Student: Which surface does this nanobody cover on its target, a sugar phosphate isomerase/epimerase family protein from Actinomycetes?

The target is: TIVESPEELDRLMALTRIGFCPDTAHLAAGGGDPAALIRRYPDRVRHVHLKDLRRDPLEFLPLGVGQIDFADVRDALVESGYDGWLVVELDSYDGDPRDAAAHSKTFLDRLLATSGAADIRHHPGESR

The starting binder is: QVQLVESGGGLVQAGDSLRLSCAASGRTSSRIRIAWFRQAPGKEREFVAAISSRLGIPYYADSVRGRFTISKDNAKNTVNLRMNSLKSEDTAIYYCAAYRGRFMVLVRFGALEDYWGQGTQVTVSS

Modelled complex:
């Protein structure tokens, strides 16, 4: 997997007019803060991949299992005016990919319910 | 509740064009977004195309980019998918789906719990 440092990304973005298609875990693995990088190039965000990670050892993980502050990522995307796709992919998971997907979906549903993405639900005895 | 109705499917030859429409009713706000997915026999549903609600920016799966065009018709409250240069691998049931909230969310290998239409069959013969 090719991982770019924040400095390499900055040079590329300064020299070109390309769109910014962040993958949150790849940016973090390269030493960057995904939310900060989104805020730095807000009008260039075209497509967003959400993936979590932990370090020592470096491992890509379902959303909410690792170390990325996805609330800050969500806030950065809202601030930028981005209203496109949020794509969750985890290609290097040792378990059943459907379990990873279900975990990530649950996490993402909760994350988006606590921002400008209102979600009106019936809650018969369950907390949200 | 949102109700979604797909139309425009059919049997065509490879290289032909076809236009699908997704009509949405029951919407109470502009927060509902419409995207197209497809499901070939024995495969998981896959993303085909979507259009952002505010800016009208289209998004396409790599397999259809350059061949398919998604558009909104705000007067008719429909989202249309024009499919050109059809190939046999485009054979599938095509579904439109509604998303709530600001973002369009796709979780690969995940179950989609959002509102769906009943689907429209597209069959491309060689």
């Amino acid at each position: 997997t090719i991982v770019e440092s924040p400095e390499e990304l900055d040079r590329l973005m300064a020299l070109t007019r390309i769109g910014f298609c962040p993958d949150t875990a790849h940016l973090a693995a390269g030493g960057g803060d995904p939310a900060a990088l989104i805020r730095r190039y807000p009008d260039r965000v075209r497509h967003v991949h959400l993936k979590d990670l932990r370090r020592d050892p470096l491992e890509f993980l379902p959303l909410g299992v690792g170390q990325i502050d996805f609330a800050d990522v969500r806030d950065a995307l809202v601030e930028s005016g981005y209203d496109g796709w949020l794509v969750v992919e985890l290609d290097s998971y040792d378990g059943d990919p459907r379990d990873a997907a279900a975990h990530s979906k649950t996490f993402l549903d909760r994350l988006l319910a606590t921002s400008g993405a209102a979600d009106i639900r019936h809650h018969p005895g369950e907390s949200r | 509740q949102v109700q979604l109705v797909e139309s425009g499917g059919g049997l065509v030859q490879a290289g032909d064009s076809l236009r699908l429409s997704c009509a949405a009713s029951g919407r109470t706000s502009s927060r509902i977004r419409i995207a197209w997915f497809r499901q070939a026999p024995g495969k998981e549903r896959e993303f085909v195309a979507a259009i952002s609600s505010r800016l009208g920016i289209p998004y396409y799966a790599d397999s259809v980019r350059g061949r398919f065009t998604i558009s909104k018709d705000n007067a008719k409250n429909t989202v249309n998918l024009r499919m050109n240069s059809l190939k046999s691998e485009d054979t599938a049931i095509y579904y439109c789906a509604a998303y709530r909230g600001r973002f369009m969310v796709l979780v690969r290998f995940g179950a989609l719990e959002d509102y769906w239409g009943q689907g429209t069959q597209v069959t491309v013969s060689s």

Tutor: It covers the target's strand from W85 to V88, the loop leading into it, and the neighboring helices. The binder's CDR3 pairs with that strand through backbone hydrogen bonds and lays side chains against the helices, while CDR1 and CDR2 reach the target's G81, D83 and W85. Numbering runs sequentially along each chain, with no antibody scheme. Every structure and binding outcome here is a computed prediction, not a measurement.

Student: Is L55R, in the binder's CDR2, harmful or helpful?

Tutor: Harmful, by prediction. The leucine has no stable contact to lose, and the arginine variant cannot be placed reliably, so the cause is unclear. The starting design remains the parent, the best so far, on which each variant is built.

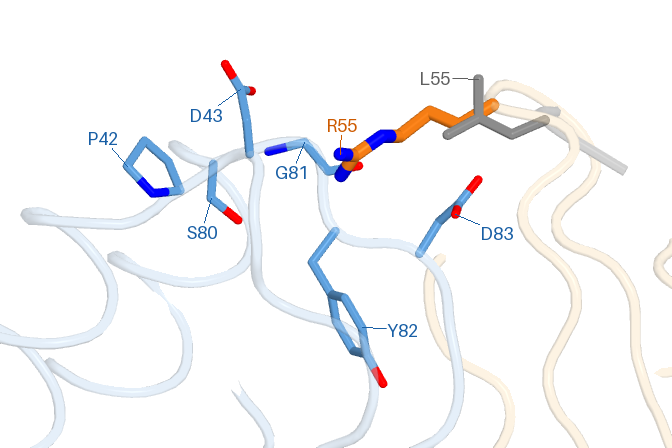
L55R near the target's D43 and D83, with the old side chain gray, the new one orange and target residues blue. Only one of the repeated predictions is pictured each time, with dashes for its possible hydrogen bonds; the discussion ignores those that don't recur across predictions.

Student: Does binding rise with L55R+V107Y+R108P?

Tutor: Yes, it is predicted to rise, and this becomes the parent. In a shifted pose, R55 hydrogen-bonds to the backbone of the target's D43 and V45. Tyrosine 107 keeps valine's packing on the target's V88 and K105 and trades A101 for L108. Proline 108 gives up arginine's salt bridge to the target's D91 and, lacking an amide hydrogen, its backbone bond to V88, but packs on V88 and A101. Since L55R alone fares worse, the CDR3 pair probably matters, though their shares cannot be separated.

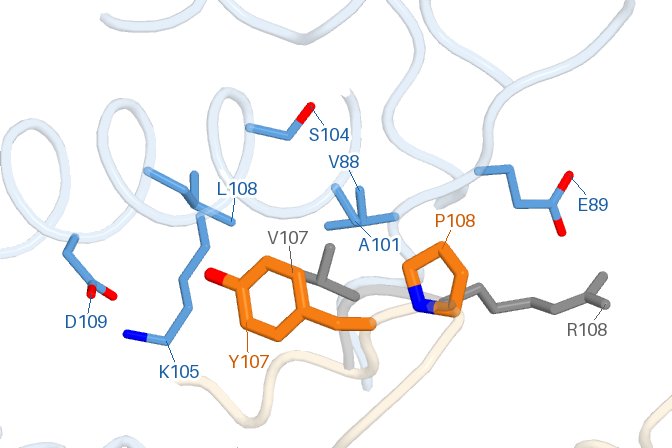
V107Y+R108P beside the target's V88, A101, K105 and L108.

Student: Would I51L+S52K+F103L hurt how the binder sticks?

Tutor: Yes, it is predicted to hurt badly, leaving no trustworthy pose. The binder's I51 and S52 only graze the target around W85, whereas F103 lies among the target's L77, V78, Y82, L86 and L112. Leucine may underfill that hydrophobic patch, but either CDR2 swap could also be responsible.

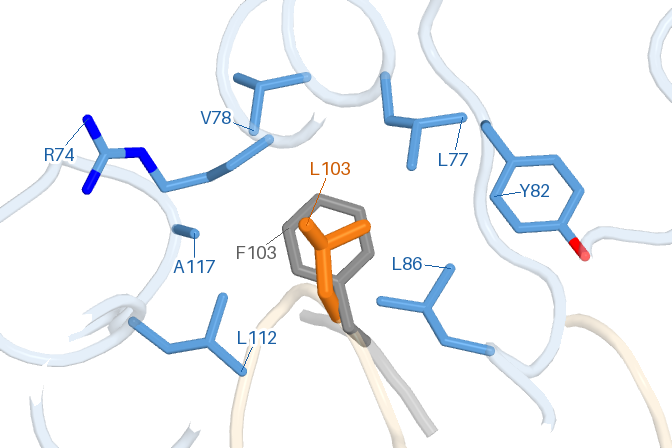
F103L among the target's L77, V78, Y82, L86 and L112.

Student: How does F103L+Y107V+F109R affect the complex?

Tutor: The prediction is that it harms it, and the placement is uncertain. Three aromatic rings go at once, including F109, which rests on the target's P97, R98 and A101. An arginine there might be repelled by R98, but no swap is isolated.

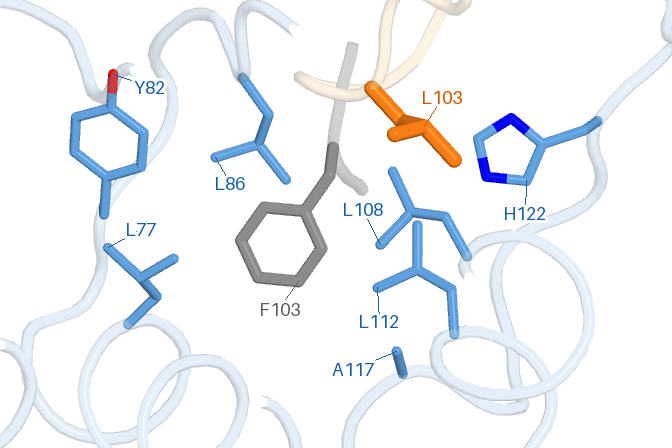
F103L laid onto the parent's pose, near the target's L77, Y82 and L86.

Student: Does P58S raise binding?

Tutor: No, predicted binding falls. The CDR2 proline only brushes the target's R46 and H47, and serine makes no lasting contact. The binder's E113 even gains a salt bridge to the target's K105, so contacts explain little. Perhaps proline's rigidity supports the loop.

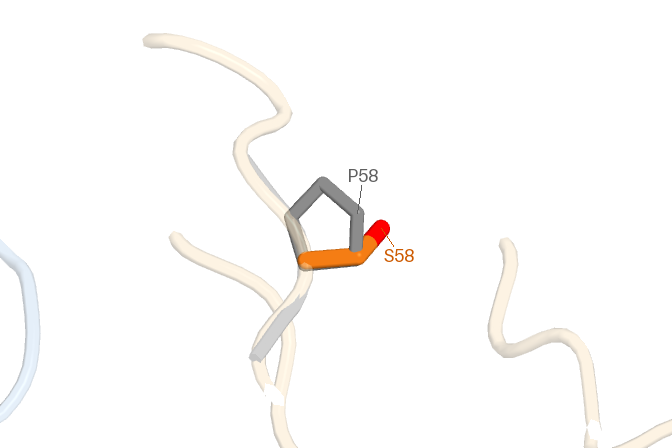
P58S with the old binder laid onto the new pose and no target residue close enough to draw.

Student: Would S53D+L106Y+Y107H weaken the hold?

Tutor: Yes, it is expected to. The binder's S53 hydrogen-bonds to the target's D83, and aspartate instead puts two negative charges close together. Tyrosine 106 keeps leucine's contacts with the strand, while histidine 107 loses the target's V88. Repulsion and lost packing are both plausible causes, and the pose moves too.

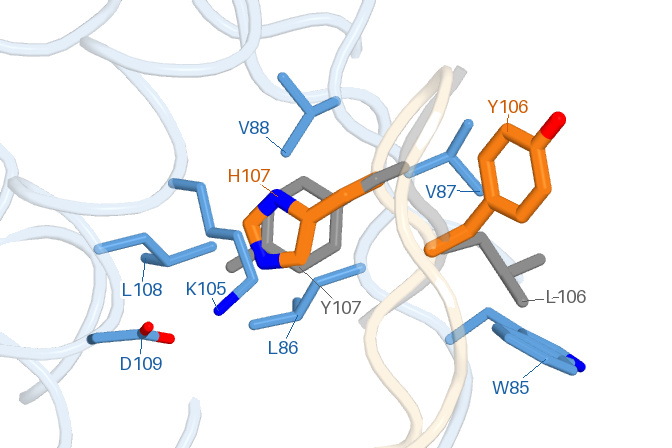
L106Y+Y107H along the target's W85 to V88, with K105 and L108 nearby.

Student: Is R55W+I57A+L106S helpful or harmful?

Tutor: It is predicted to be harmful, with no dependable pose. In the parent, R55 bonds to the backbone of the target's D43 and V45, I57 packs on its R46, and L106 covers its W85 and V87. Tryptophan lacks arginine's array of hydrogen-bond donors, and the other two swaps remove hydrophobic bulk. Any of them could contribute.

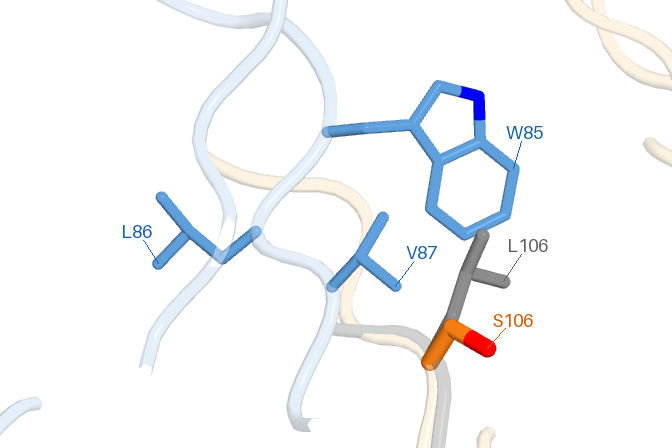
L106S beside the target's W85, L86 and V87.

Student: Does binding go up with L106F alone?

Tutor: No, it drops in the prediction, and the complex is not modeled with confidence. Leucine packs on the target's W85 and V87 while its backbone pairs with L86 and V88. A ring may fit less well there, but tyrosine keeps those contacts in the earlier variant, so size alone is a doubtful explanation.

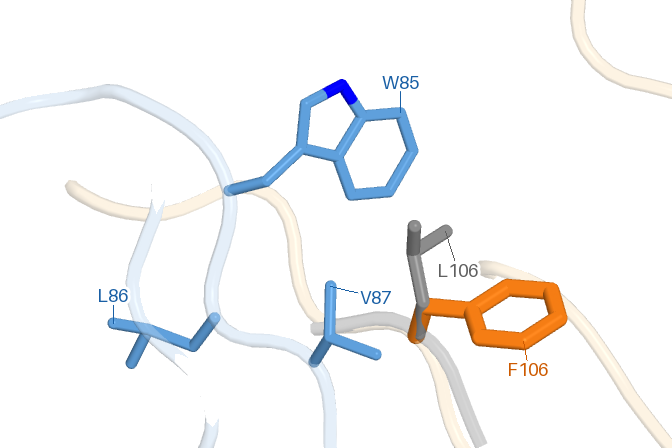
L106F beside the target's W85, L86 and V87.

Student: Would the binder's L112F hurt?

Tutor: No, it should help greatly, according to the prediction, and it becomes the parent. This CDR3 leucine touches only the target's K105, while phenylalanine also reaches A101 and A102. Small alanines plausibly leave room for a flat ring against the helix. The pose shifts as well: the binder's I57 gains a backbone hydrogen bond to the target's W85 and F103 reaches the target's I120, while R55 loses its bonds to the target's D43 and V45.

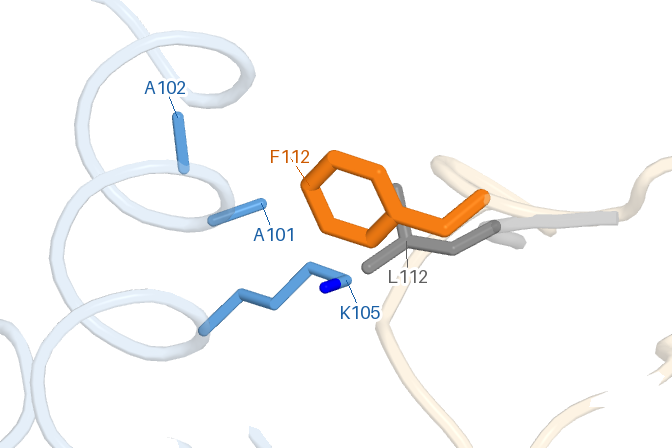
L112F against the target's A101, A102 and K105, with the old binder laid onto the new pose.

Student: And is F112W harmful or helpful?

Tutor: Very harmful, as modeled. Tryptophan loses the target's A101 and A102 and hardly meets K105. The pose changes, and the new contacts of the binder's I57 and F103 disappear. The site appears to take one ring better than a fused pair.

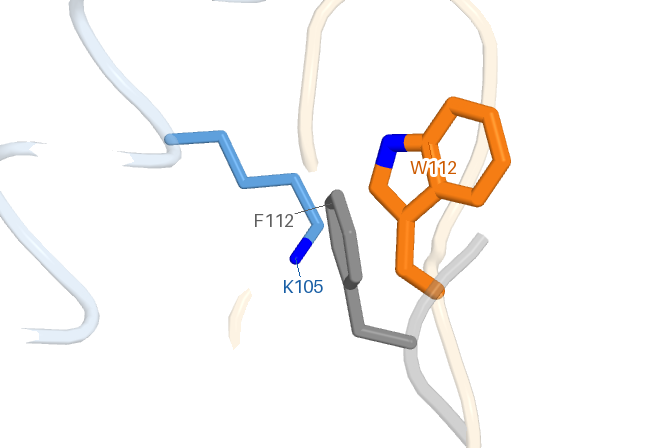
F112W near the target's K105, with the old binder laid onto the new pose.

Student: Does Y107H on its own increase binding?

Tutor: No, computed binding falls sharply. Tyrosine packs on the target's V88 and K105, but histidine keeps only K105, and the binder repositions. V88 is also lost in the earlier histidine variant, suggesting that this smaller, more polar ring covers the hydrophobic valine poorly.

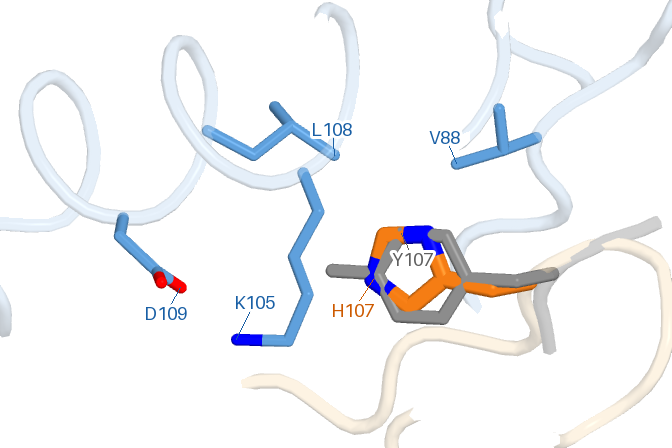
Y107H near the target's V88, K105 and L108.

Student: Would M104L loosen the complex?

Tutor: Yes, a large loss is predicted. Methionine packs on the target's G84 and W85 and pairs with the L86 backbone. Leucine keeps W85 and L86 and exchanges the G84 packing for a backbone bond. The pose shifts and the binder's F103 leaves the target's I120, but these modest changes hardly account for so large a drop.

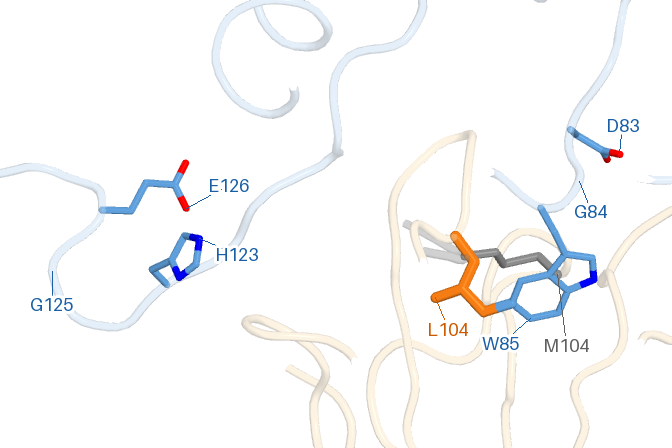
M104L beside the target's D83, G84 and W85.

Student: Does S52T+R102G+F112S help or harm?

Tutor: It is predicted to do serious harm, and no reliable pose emerges. In this parent, S52 just skims the target's W85 and R102 has no consistent partner, while F112 covers the target's A101, A102 and K105. Losing that ring is a natural suspect, although glycine could also make CDR3 too flexible.

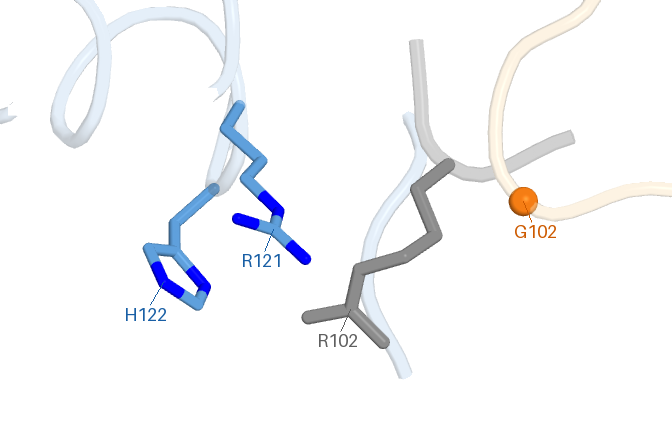
R102G laid onto the parent's pose, near the target's R121 and H122.

Student: Does binding improve with R102K?

Tutor: No, it is expected to decline. Arginine has no stable contact here, and lysine, with the same charge, only grazes the target's V78. The pose shifts, and the binder's I57 and Y59 lose the target's W85. The effect may be indirect, since local contacts do not explain it.

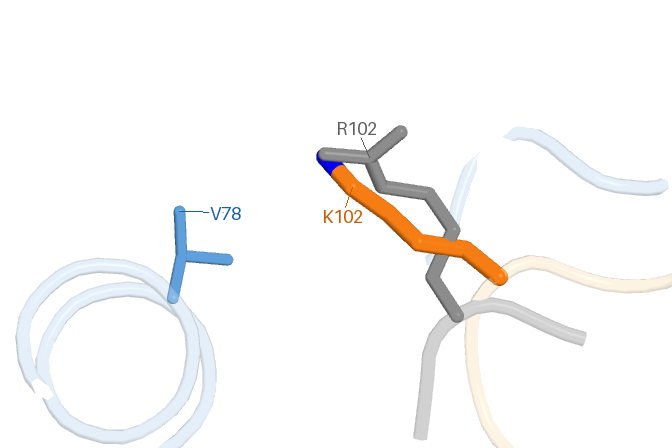
R102K near the target's V78, with the old binder laid onto the new pose.

Student: Would M104P hurt?

Tutor: No, it is predicted to help, and it becomes the parent. Proline keeps the packing on the target's W85 and the backbone bond to L86, which its carbonyl can still accept. As the pose adjusts, the binder's A35 and I51 engage W85 in place of I57 and Y59, and S52 hydrogen-bonds to the target's D83. Both proline and leucine lose the G84 packing, so that cannot explain their opposite outcomes. Proline may instead hold CDR3 in a suitable shape.

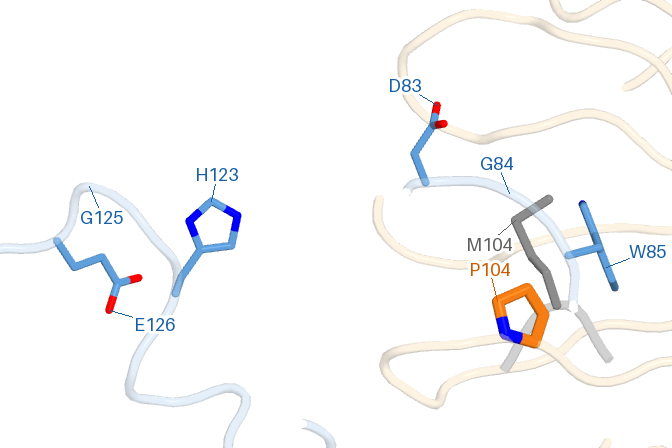
M104P beside the target's D83, G84 and W85.

Student: Is S52G+Y99I+Y107L good or bad for the complex?

Tutor: Very bad, in the prediction, with the binder's position unresolved. Glycine removes the hydroxyl available to the target's D83. Isoleucine replaces a ring that packs on the target's W85, and leucine replaces one spanning its V88, K105 and L108. Each could be costly, and the blame cannot be divided.

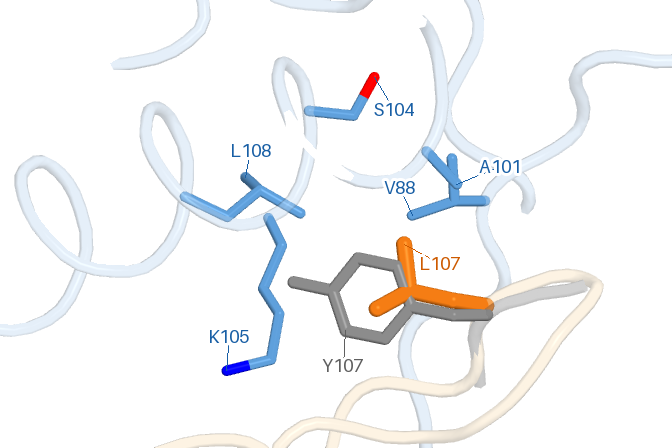
Y107L near the target's V88, K105 and L108.

Student: Does binding rise with R102V?

Tutor: No, it is predicted to fall steeply, without a credible pose. Arginine now packs on the target's A117. Short, branched valine may miss that contact or distort the loop. Since lysine also fares worse, in an earlier parent, neither positive charge nor hydrophobicity alone seems sufficient.

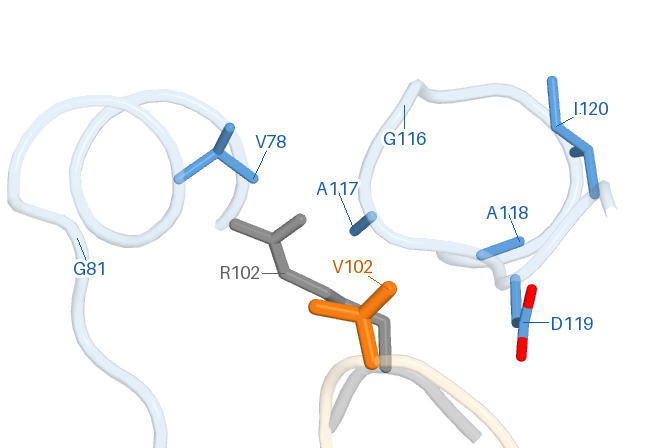
R102V near the target's V78, A117 and I120.

Student: Which design comes out best overall?

Tutor: The one carrying L55R+V107Y+R108P+L112F+M104P. Its predicted binding is far better than the starting design's, and its modeled interface is confident.

Its sequence is: QVQLVESGGGLVQAGDSLRLSCAASGRTSSRIRIAWFRQAPGKEREFVAAISSRRGIPYYADSVRGRFTISKDNAKNTVNLRMNSLKSEDTAIYYCAAYRGRFPVLYPFGAFEDYWGQGTQVTVSS

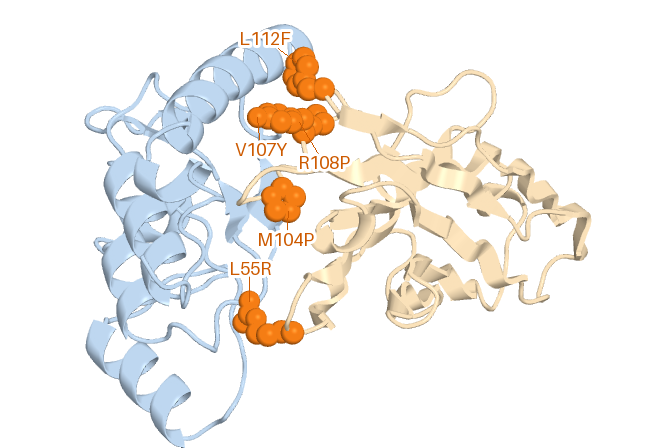
The whole final complex, with the target pale blue, the binder pale orange and side chains that differ from the start as orange spheres.

Student: So what does this target want from a binder?

Tutor: The predictions favor a CDR3 that pairs with the backbone of the target's L86 and V88 and packs nonpolar side chains on either side. On one face, the binder's Y99, P104 and L106 meet the target's W85. On the other, F103 fills the patch around the target's L77, V78 and L86, Y107 spans its V88 and K105, and F112 lies over its A101 and A102. The binder's P108 and F109 extend the cover to the target's L90 and P97. In CDR2, the favored design offers S52, S53, R54 and R55 as polar partners for the target's D83.

Single swaps give the clearest support for phenylalanine at binder position 112 and proline at 104, and for keeping P58, R102, L106 and Y107. They argue against tryptophan at 112, histidine at 107, leucine at 104, phenylalanine at 106, and lysine or valine at 102. Combined swaps suggest, less firmly, avoiding a negative charge beside the target's D83 and any shrinking of the binder's F103.